# A nanobody against the helix and strands of an acylphosphatase

The surface we are looking at is one face of a helix, together with the strands that run beside it. It offers small polar side chains, some hydrophobic ones and a few charges. It belongs to our target, an acylphosphatase from a Spirochaetaceae bacterium.

Target sequence: MDEKPVKAFTATVTGRVQGVGFRFSTQRKAKELGLSGFVQNRMDGAVRVVAEGNPEALSLLATWLSKGPPGAFVRNVHIENHQPHGSYNGFTVEF

Starting nanobody: EVQLVESGGGVVQPGGSLRLSCVASRIDVSKSYMAWYRQTPGNQRDWLATIINTGWTSYADSVKGRFTVSRDNAKNTVYLQMNSLRPEDTALYYCRDLLDDYWGQGTLVTVSS

In silico complex, binder last:
Amino acid sequence: MDEKPVKAFTATVTGRVQGVGFRFSTQRKAKELGLSGFVQNRMDGAVRVVAEGNPEALSLLATWLSKGPPGAFVRNVHIENHQPHGSYNGFTVEF
Amino acid sequence: EVQLVESGGGVVQPGGSLRLSCVASRIDVSKSYMAWYRQTPGNQRDWLATIINTGWTSYADSVKGRFTVSRDNAKNTVYLQMNSLRPEDTALYYCRDLLDDYWGQGTLVTVSS
């Protein structure tokens, strides 16, 4: 098996980030970047993004998350690296 | 308008070190997402490292452990410390503001005996 180096992070996106198409826009961007994982709304109003894949692609996703879709206002993107899960099937929106 | 000016390139022997600087104007590097890339003739620019506003960093495997990205917010400058240089590190090195997609003009690093 010849996989590119796989890294993983969890990003917590705060601000006015729910109800503005953030999750679906994140899924689209992550797929464009070839990343796997998921995005979900949190009960506290944040958006949680778990992503795995190529480290450059992860940096580009983090950059996109700092902006979000039109209508969003991103206050902060907090990132924690962790070990890859390794078993995500594509990039999904979780509820 | 944003300007990014790289410096610190030069000729160095294998095993040597260089520190590249990227001085930014009209953006605040402490609030931006900054990255280093390099390019050899005939190839696409290769990503090397990213540093974001919170201090989170990420590196390409080819340079991890040898290169370190850092910044000095007071000088509005991002650095790339390059150690244990190899001939394959010879390239034009660019800094990039990822948020607004600005690039510097590049600084040449040549690793040769």

Every structure and every effect on binding here is a model's educated guess, and none is measured. Numbering runs sequentially along each chain, without an antibody scheme.

At the start, the binder's framework residues Tyr37 and Trp47 meet the target's helix at Pro55 and Glu56. Further along, binder Thr50 hydrogen-bonds to target Ser59, Tyr33 lies against target Ala62, Thr63 and Ser66, and Leu98 and Leu99 reach target Thr63 and Lys67. Binder Trp56 extends to the strands, and binder Asp61 forms a salt bridge with target Lys7.

Each step makes swaps in the binder and compares the result with the parent sequence, meaning the best design so far.

## CDR1 and CDR3 along the helix

What Tyr33Asn + Arg96Trp + Leu99Asn does to predicted binding, in our first step, is weaken it sharply. In the parent, CDR1's Tyr33 covers the helix, CDR3's Leu99 lies against target Lys67 with a backbone hydrogen bond, and Arg96 has no regular partner. The variant cannot be placed reliably, so we cannot read its contacts or single out a swap.

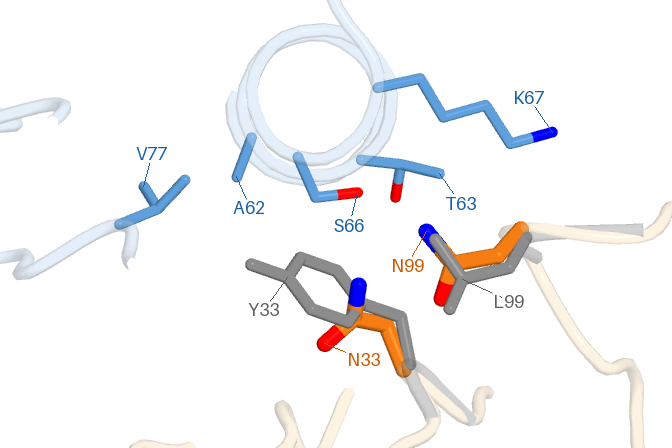
Tyr33Asn and Leu99Asn overlaid on the parent's pose near target Ala62, Thr63, Ser66 and Lys67, with old side chains gray, new ones orange and target residues blue. Throughout, dashed lines are the polar contacts of just the one model drawn; some don't hold up in repeat predictions, and the text doesn't count them.

Next we try Asn53Ser + Leu99Asn, and modelled binding drops steeply. Asn53, in CDR2, has no lasting contact to lose, while Leu99 has Lys67. With no dependable pose, it is tempting to blame the lost leucine, but neither step tests that swap alone.

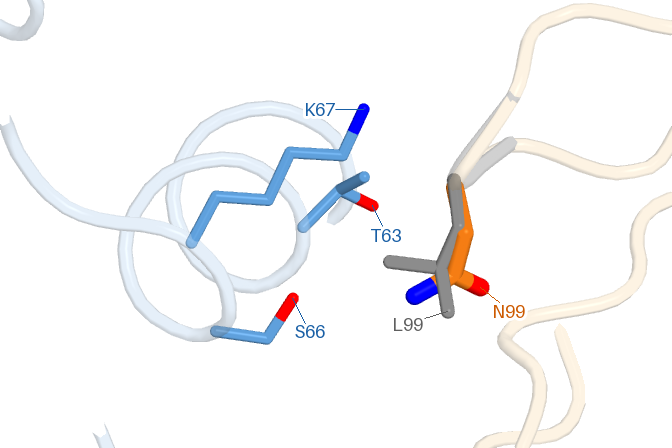
Leu99Asn overlaid on the parent's pose beside target Thr63, Ser66 and Lys67.

Tyr33Phe + Asp100Gly greatly weakens predicted binding, and the binder's position becomes uncertain. Phenylalanine keeps the ring that lies on the helix and drops only the hydroxyl. Asp100 holds nothing on the target, though a glycine there could loosen CDR3. Either swap might be responsible.

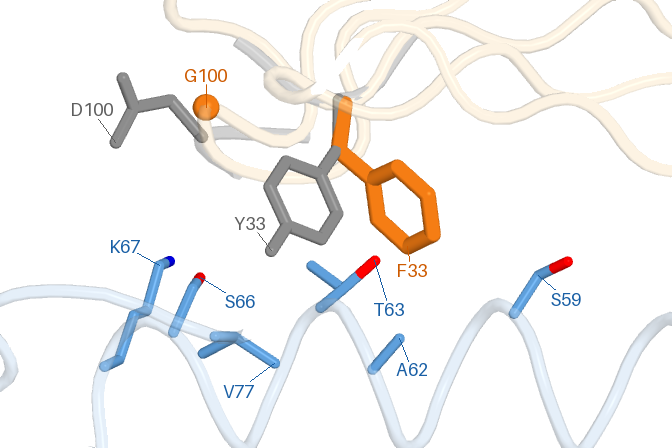
Tyr33Phe and Asp100Gly overlaid on the parent's pose near target Ala62, Thr63 and Ser66.

Toward this target, the Thr54Ser + Leu99Asn + Asp100Asn variant is predicted to be a better binder than the parent. Position 99 trades its contacts with Lys67 for a hydrogen bond to target Ser66, a natural partner for an amide. Position 54 still only grazes the strand, and 100 stays clear of the target. We cannot divide the credit, but Leu99Asn is evidently tolerable in this company. All three swaps enter the parent sequence.

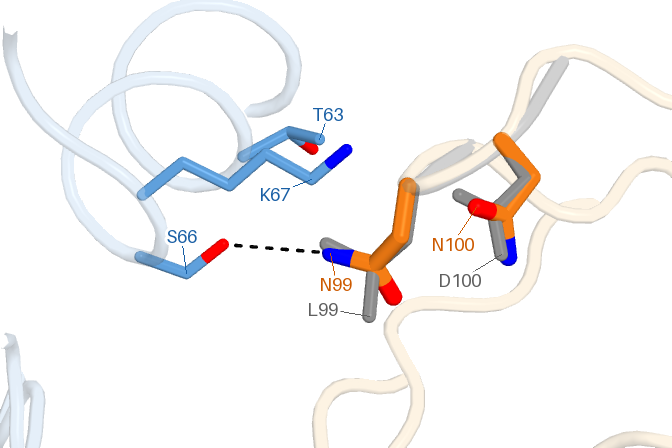
Leu99Asn and Asp100Asn with target Thr63, Ser66 and Lys67.

## CDR2 and the neighbouring loops

Judged against this new parent, the modelled hold of Thr50Ser + Ser54Leu is far looser. Serine at 50 keeps the hydrogen bond to target Ser59 but loses the close packing, presumably for want of threonine's methyl group. Leucine at 54 merely brushes target Asn76, where serine brushed Val77, so it may be adding hydrophobic surface that stays unburied.

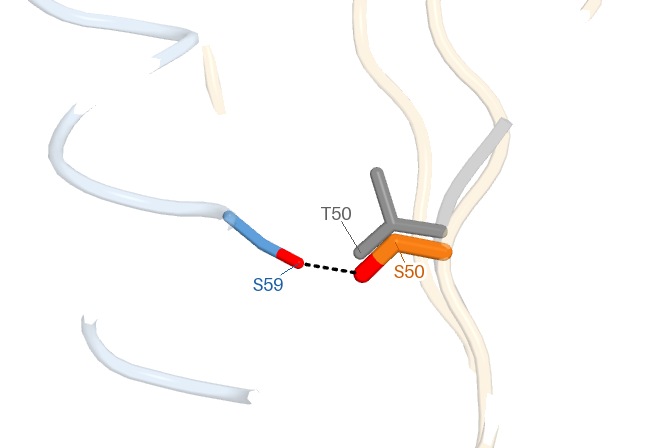
Thr50Ser beside target Ser59.

What Asn53Ser alone does to predicted binding is weaken it badly. Asn53 has no consistent target contact in this parent, yet the variant loses its defined pose, so the contacts offer no explanation. This swap could also account for the earlier loss with Asn53Ser + Leu99Asn.

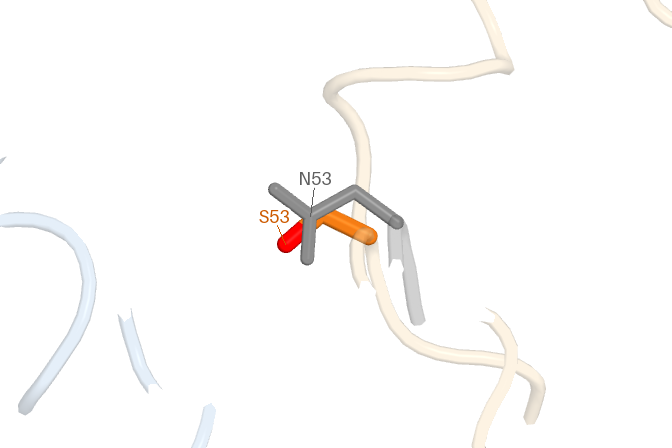
Asn53Ser overlaid on the parent's pose, with no target residue near enough to draw.

We try Asn99Asp, and binding falls a long way in the model, leaving no trustworthy arrangement. The parent's amide hydrogen-bonds to target Ser66. Aspartate has nearly the same shape, but it cannot donate a hydrogen bond and is costly to strip of water. Since uncharged leucine also sits here, the charge is the likelier problem, even with target Lys67 nearby.

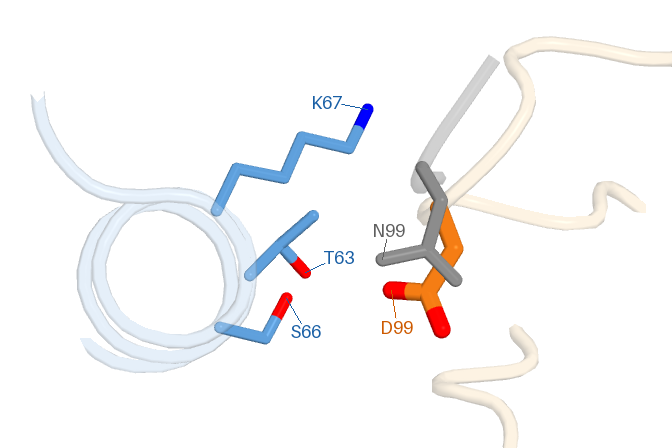
Asn99Asp with target Thr63, Ser66 and Lys67.

Met34Asn + Asn53Ser strongly weakens computed binding, again without a settled pose. Neither Met34, in CDR1, nor Asn53 regularly touches the target. Because Asn53Ser does comparable damage alone, we learn little about Met34Asn.

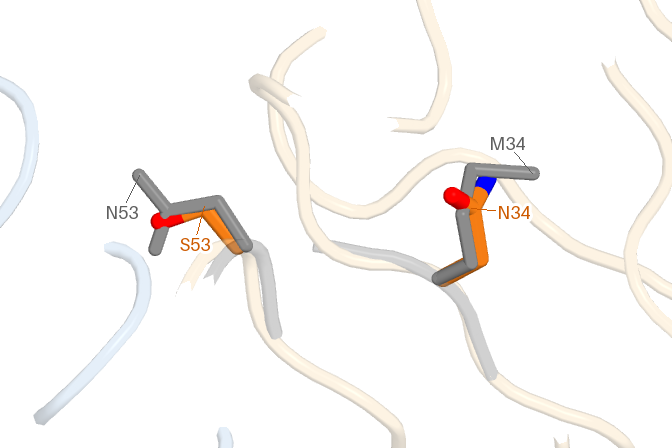
Met34Asn and Asn53Ser overlaid on the parent's pose, with no target residue close enough to show.

The Thr50Asn + Ser58Tyr variant is expected to be a much worse binder than the parent, and its placement is unreliable. Thr50 both packs against and hydrogen-bonds to target Ser59, while binder Ser58 skims target Pro55 and Ser59. Both replacements are larger and may crowd the helix.

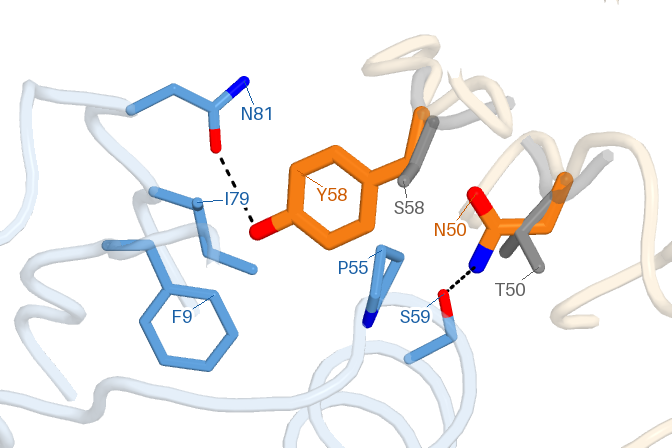
Thr50Asn and Ser58Tyr among target Phe9, Pro55, Ser59 and Ile79.

## Packing against Thr63 and the strands

Compared with the parent, Thr50Asn + Ile52Ala + Leu98Asp has a far looser predicted hold, with no clear pose. Three contacts with the target are disturbed together: Thr50 on Ser59, Ile52 on Ile79 and Leu98 on Thr63. Shrinking one hydrophobic side chain and charging another plausibly costs packing, but the effects cannot be separated.

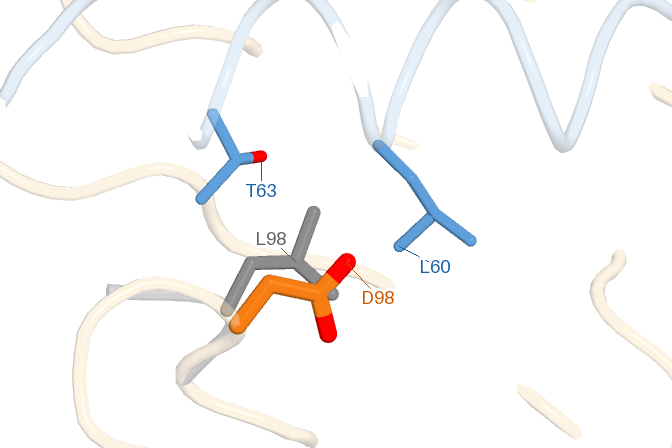
Leu98Asp overlaid on the parent's pose next to target Leu60 and Thr63.

What Tyr33Phe + Asn53Arg + Trp56Arg does to modelled binding is cut it severely. Trp56 normally rests on target Phe9, Ile79 and Asn81 and hydrogen-bonds to that asparagine. Arginine seems a poor fit for so hydrophobic a patch. Still, the helix contact at 33 and the non-contacting Asn53 change too, and we have no credible pose to consult.

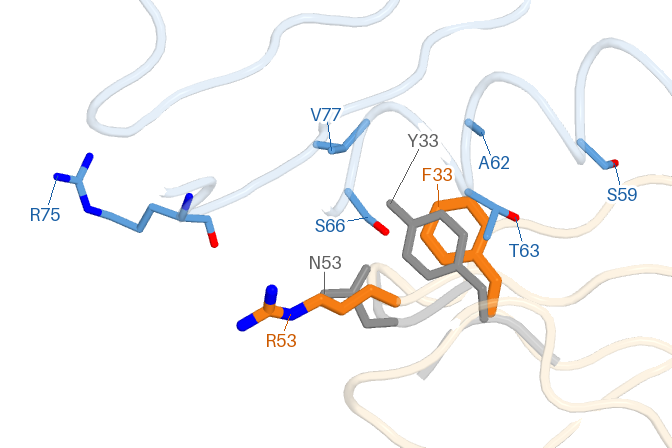
Tyr33Phe and Asn53Arg overlaid on the parent's pose near target Ala62, Ser66, Arg75 and Val77.

We try Ser58Phe + Leu98Asn, and predicted binding plunges, with the binder's position unresolved. A ring again replaces the small serine near target Pro55 and Ser59, while a polar amide replaces the leucine on Thr63. Crowding, lost packing or both could be at work.

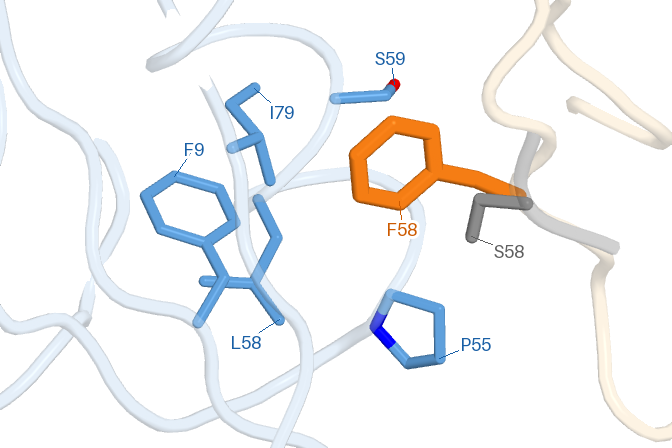
Ser58Phe near target Phe9, Pro55, Ser59 and Ile79.

Ser54Tyr + Trp56Met heavily weakens predicted binding and yields no convincing complex. Methionine is hydrophobic, but it lacks the flat ring that covers target Phe9 and Ile79 and the ring NH that can bond to Asn81. Tyrosine also adds bulk where serine only skirts target Val77.

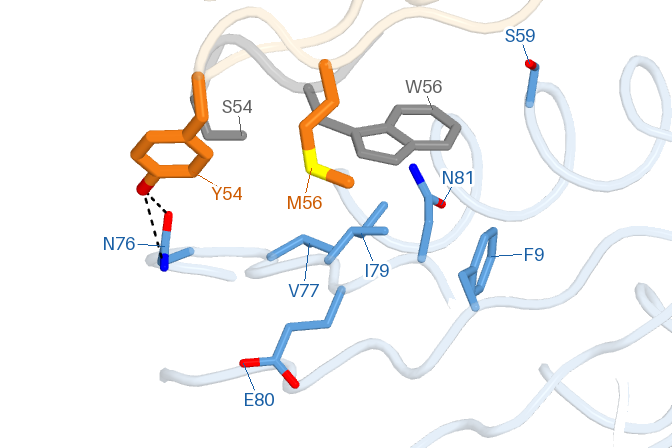
Ser54Tyr and Trp56Met with target Phe9, Asn76, Val77, Ile79 and Asn81.

Against this target, the Thr50Ile + Thr57Ile variant is computed to bind much worse than the parent, with no stable placement. Isoleucine keeps threonine's branching but lacks the hydroxyl that bonds to target Ser59. Thr57 has only a glancing contact with target Asn81, so I suspect position 50, although no step isolates it.

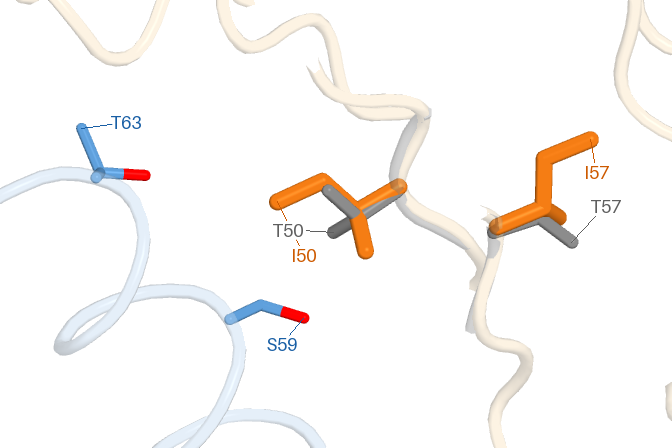
Thr50Ile and Thr57Ile overlaid on the parent's pose near target Ser59 and Thr63.

Judged against the parent, the predicted hold of Leu98Trp is far looser, and the pose is in doubt. Leucine fits against target Thr63, and tryptophan is probably too large for that spot. Being hydrophobic appears insufficient here.

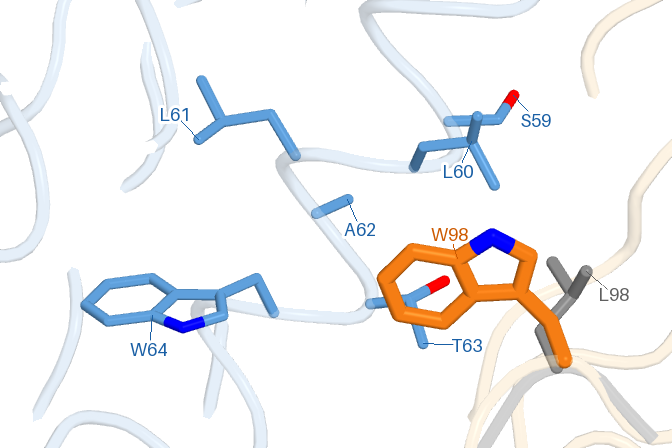
Leu98Trp overlaid on the parent's pose against target residues Ser59 through Trp64.

## Around the target's Ser66 and Lys67

What Tyr33Gly + Met34Asn does to predicted binding is strengthen it. The ring that covered target Ala62, Thr63 and Ser66 disappears, and glycine only grazes Thr63. Position 34 still has no steady contact. But look at the neighbours: binder Ile52 leaves target Ile79 to pack on Ala62 and Thr63, and the backbone of binder Lys31 gains a hydrogen bond to Lys67. Trp56 gives up its packing on target Asn81, and Asp61 its packing on target Pro5. Removing the ring may let the loops settle closer to the helix, though the two swaps share the result. Both join the parent sequence.

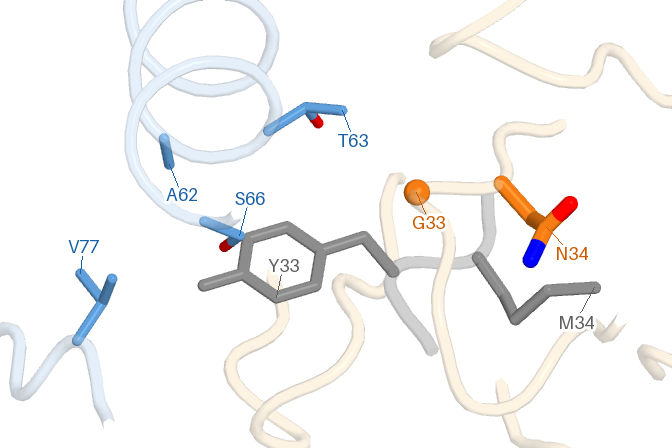
Tyr33Gly and Met34Asn with target Ala62, Thr63, Ser66 and Val77.

We try Lys31Arg + Asn99Leu + Asn100Asp, and modelled binding holds about steady. Asn99 only lightly touches target Thr63 and Lys67 in this parent; leucine packs against both, and Leu98 picks up target Ser59. In exchange, position 31 loses its bond to Lys67 and Ile52 lets go of Thr63. Position 100 remains out of contact. Gains and losses seem to cancel, and the parent stays.

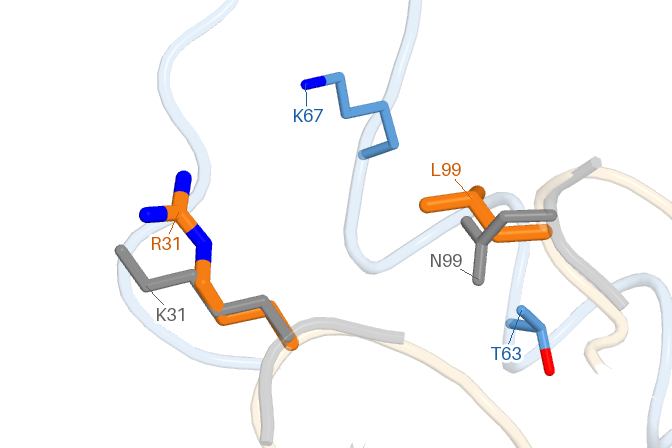
Lys31Arg and Asn99Leu beside target Thr63 and Lys67.

Asn53Ile improves predicted binding. In the current parent, Asn53 has come within reach of the helix and hydrogen-bonds to target Ser66. Isoleucine exchanges that bond for packing against Ser66 and Lys67, whose long side chain offers a nonpolar stretch. Covering this surface is probably worth more than the bond, and serine, tried on earlier parents, would be too small to do it. We keep this swap.

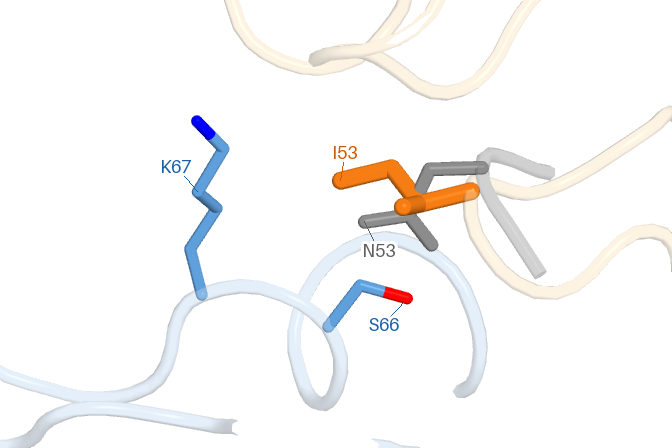
Asn53Ile against target Ser66 and Lys67.

## What this target wants

The best design carries Tyr33Gly + Met34Asn + Asn53Ile + Thr54Ser + Leu99Asn + Asp100Asn. It is predicted to bind far better than the starting nanobody, with a confidently modelled interface.

Final sequence: EVQLVESGGGVVQPGGSLRLSCVASRIDVSKSGNAWYRQTPGNQRDWLATIIISGWTSYADSVKGRFTVSRDNAKNTVYLQMNSLRPEDTALYYCRDLNNDYWGQGTLVTVSS

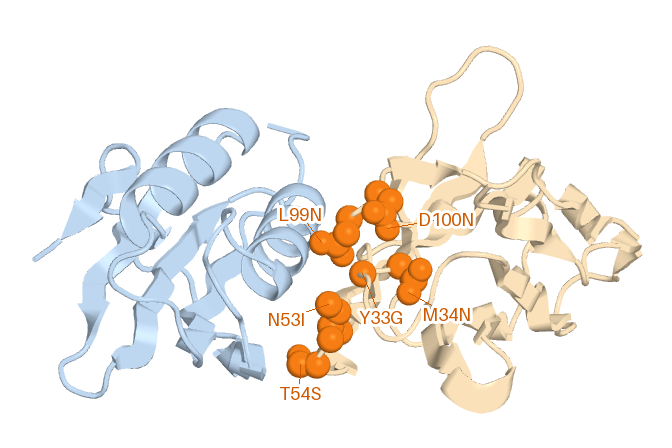
The whole final complex, with the target pale blue, the binder pale orange and side chains that differ from the start as orange spheres.

The predictions favor medium-sized hydrophobic side chains along the target's helix: Ile52 on Ala62 and Thr63, Ile53 on Ser66 and Lys67, and Leu98 on Leu60 and Thr63. Glycine at binder position 33, paired with Asn34, appears to leave room for this fit. Thr50 supplies both a hydroxyl and packing for target Ser59. Asn99 bonds to the backbone of target Thr63 and lies against Lys67, which also bonds to the backbone of binder Lys31. Uncharged leucine is workable at 99 too.

On the strands, they favor keeping the broad ring of Trp56, which covers target Phe9 and Ile79, reaches helix residues Ser59 and Ala62, and hydrogen-bonds to Asn81. The small Ser54 bonds to the backbone of target Val77. The framework contacts persist, though no swap tests them: Tyr37 and Trp47 at target Pro55 and Glu56, and Asp61 at target Lys7, despite the like charge of binder Lys64 nearby.

On single-swap evidence, the predictions argue against tryptophan at 98, aspartate at 99 and serine at 53. More tentatively, from combined swaps, they discourage replacing Thr50 or Trp56, making 98 polar, or adding bulk at 54 or 58.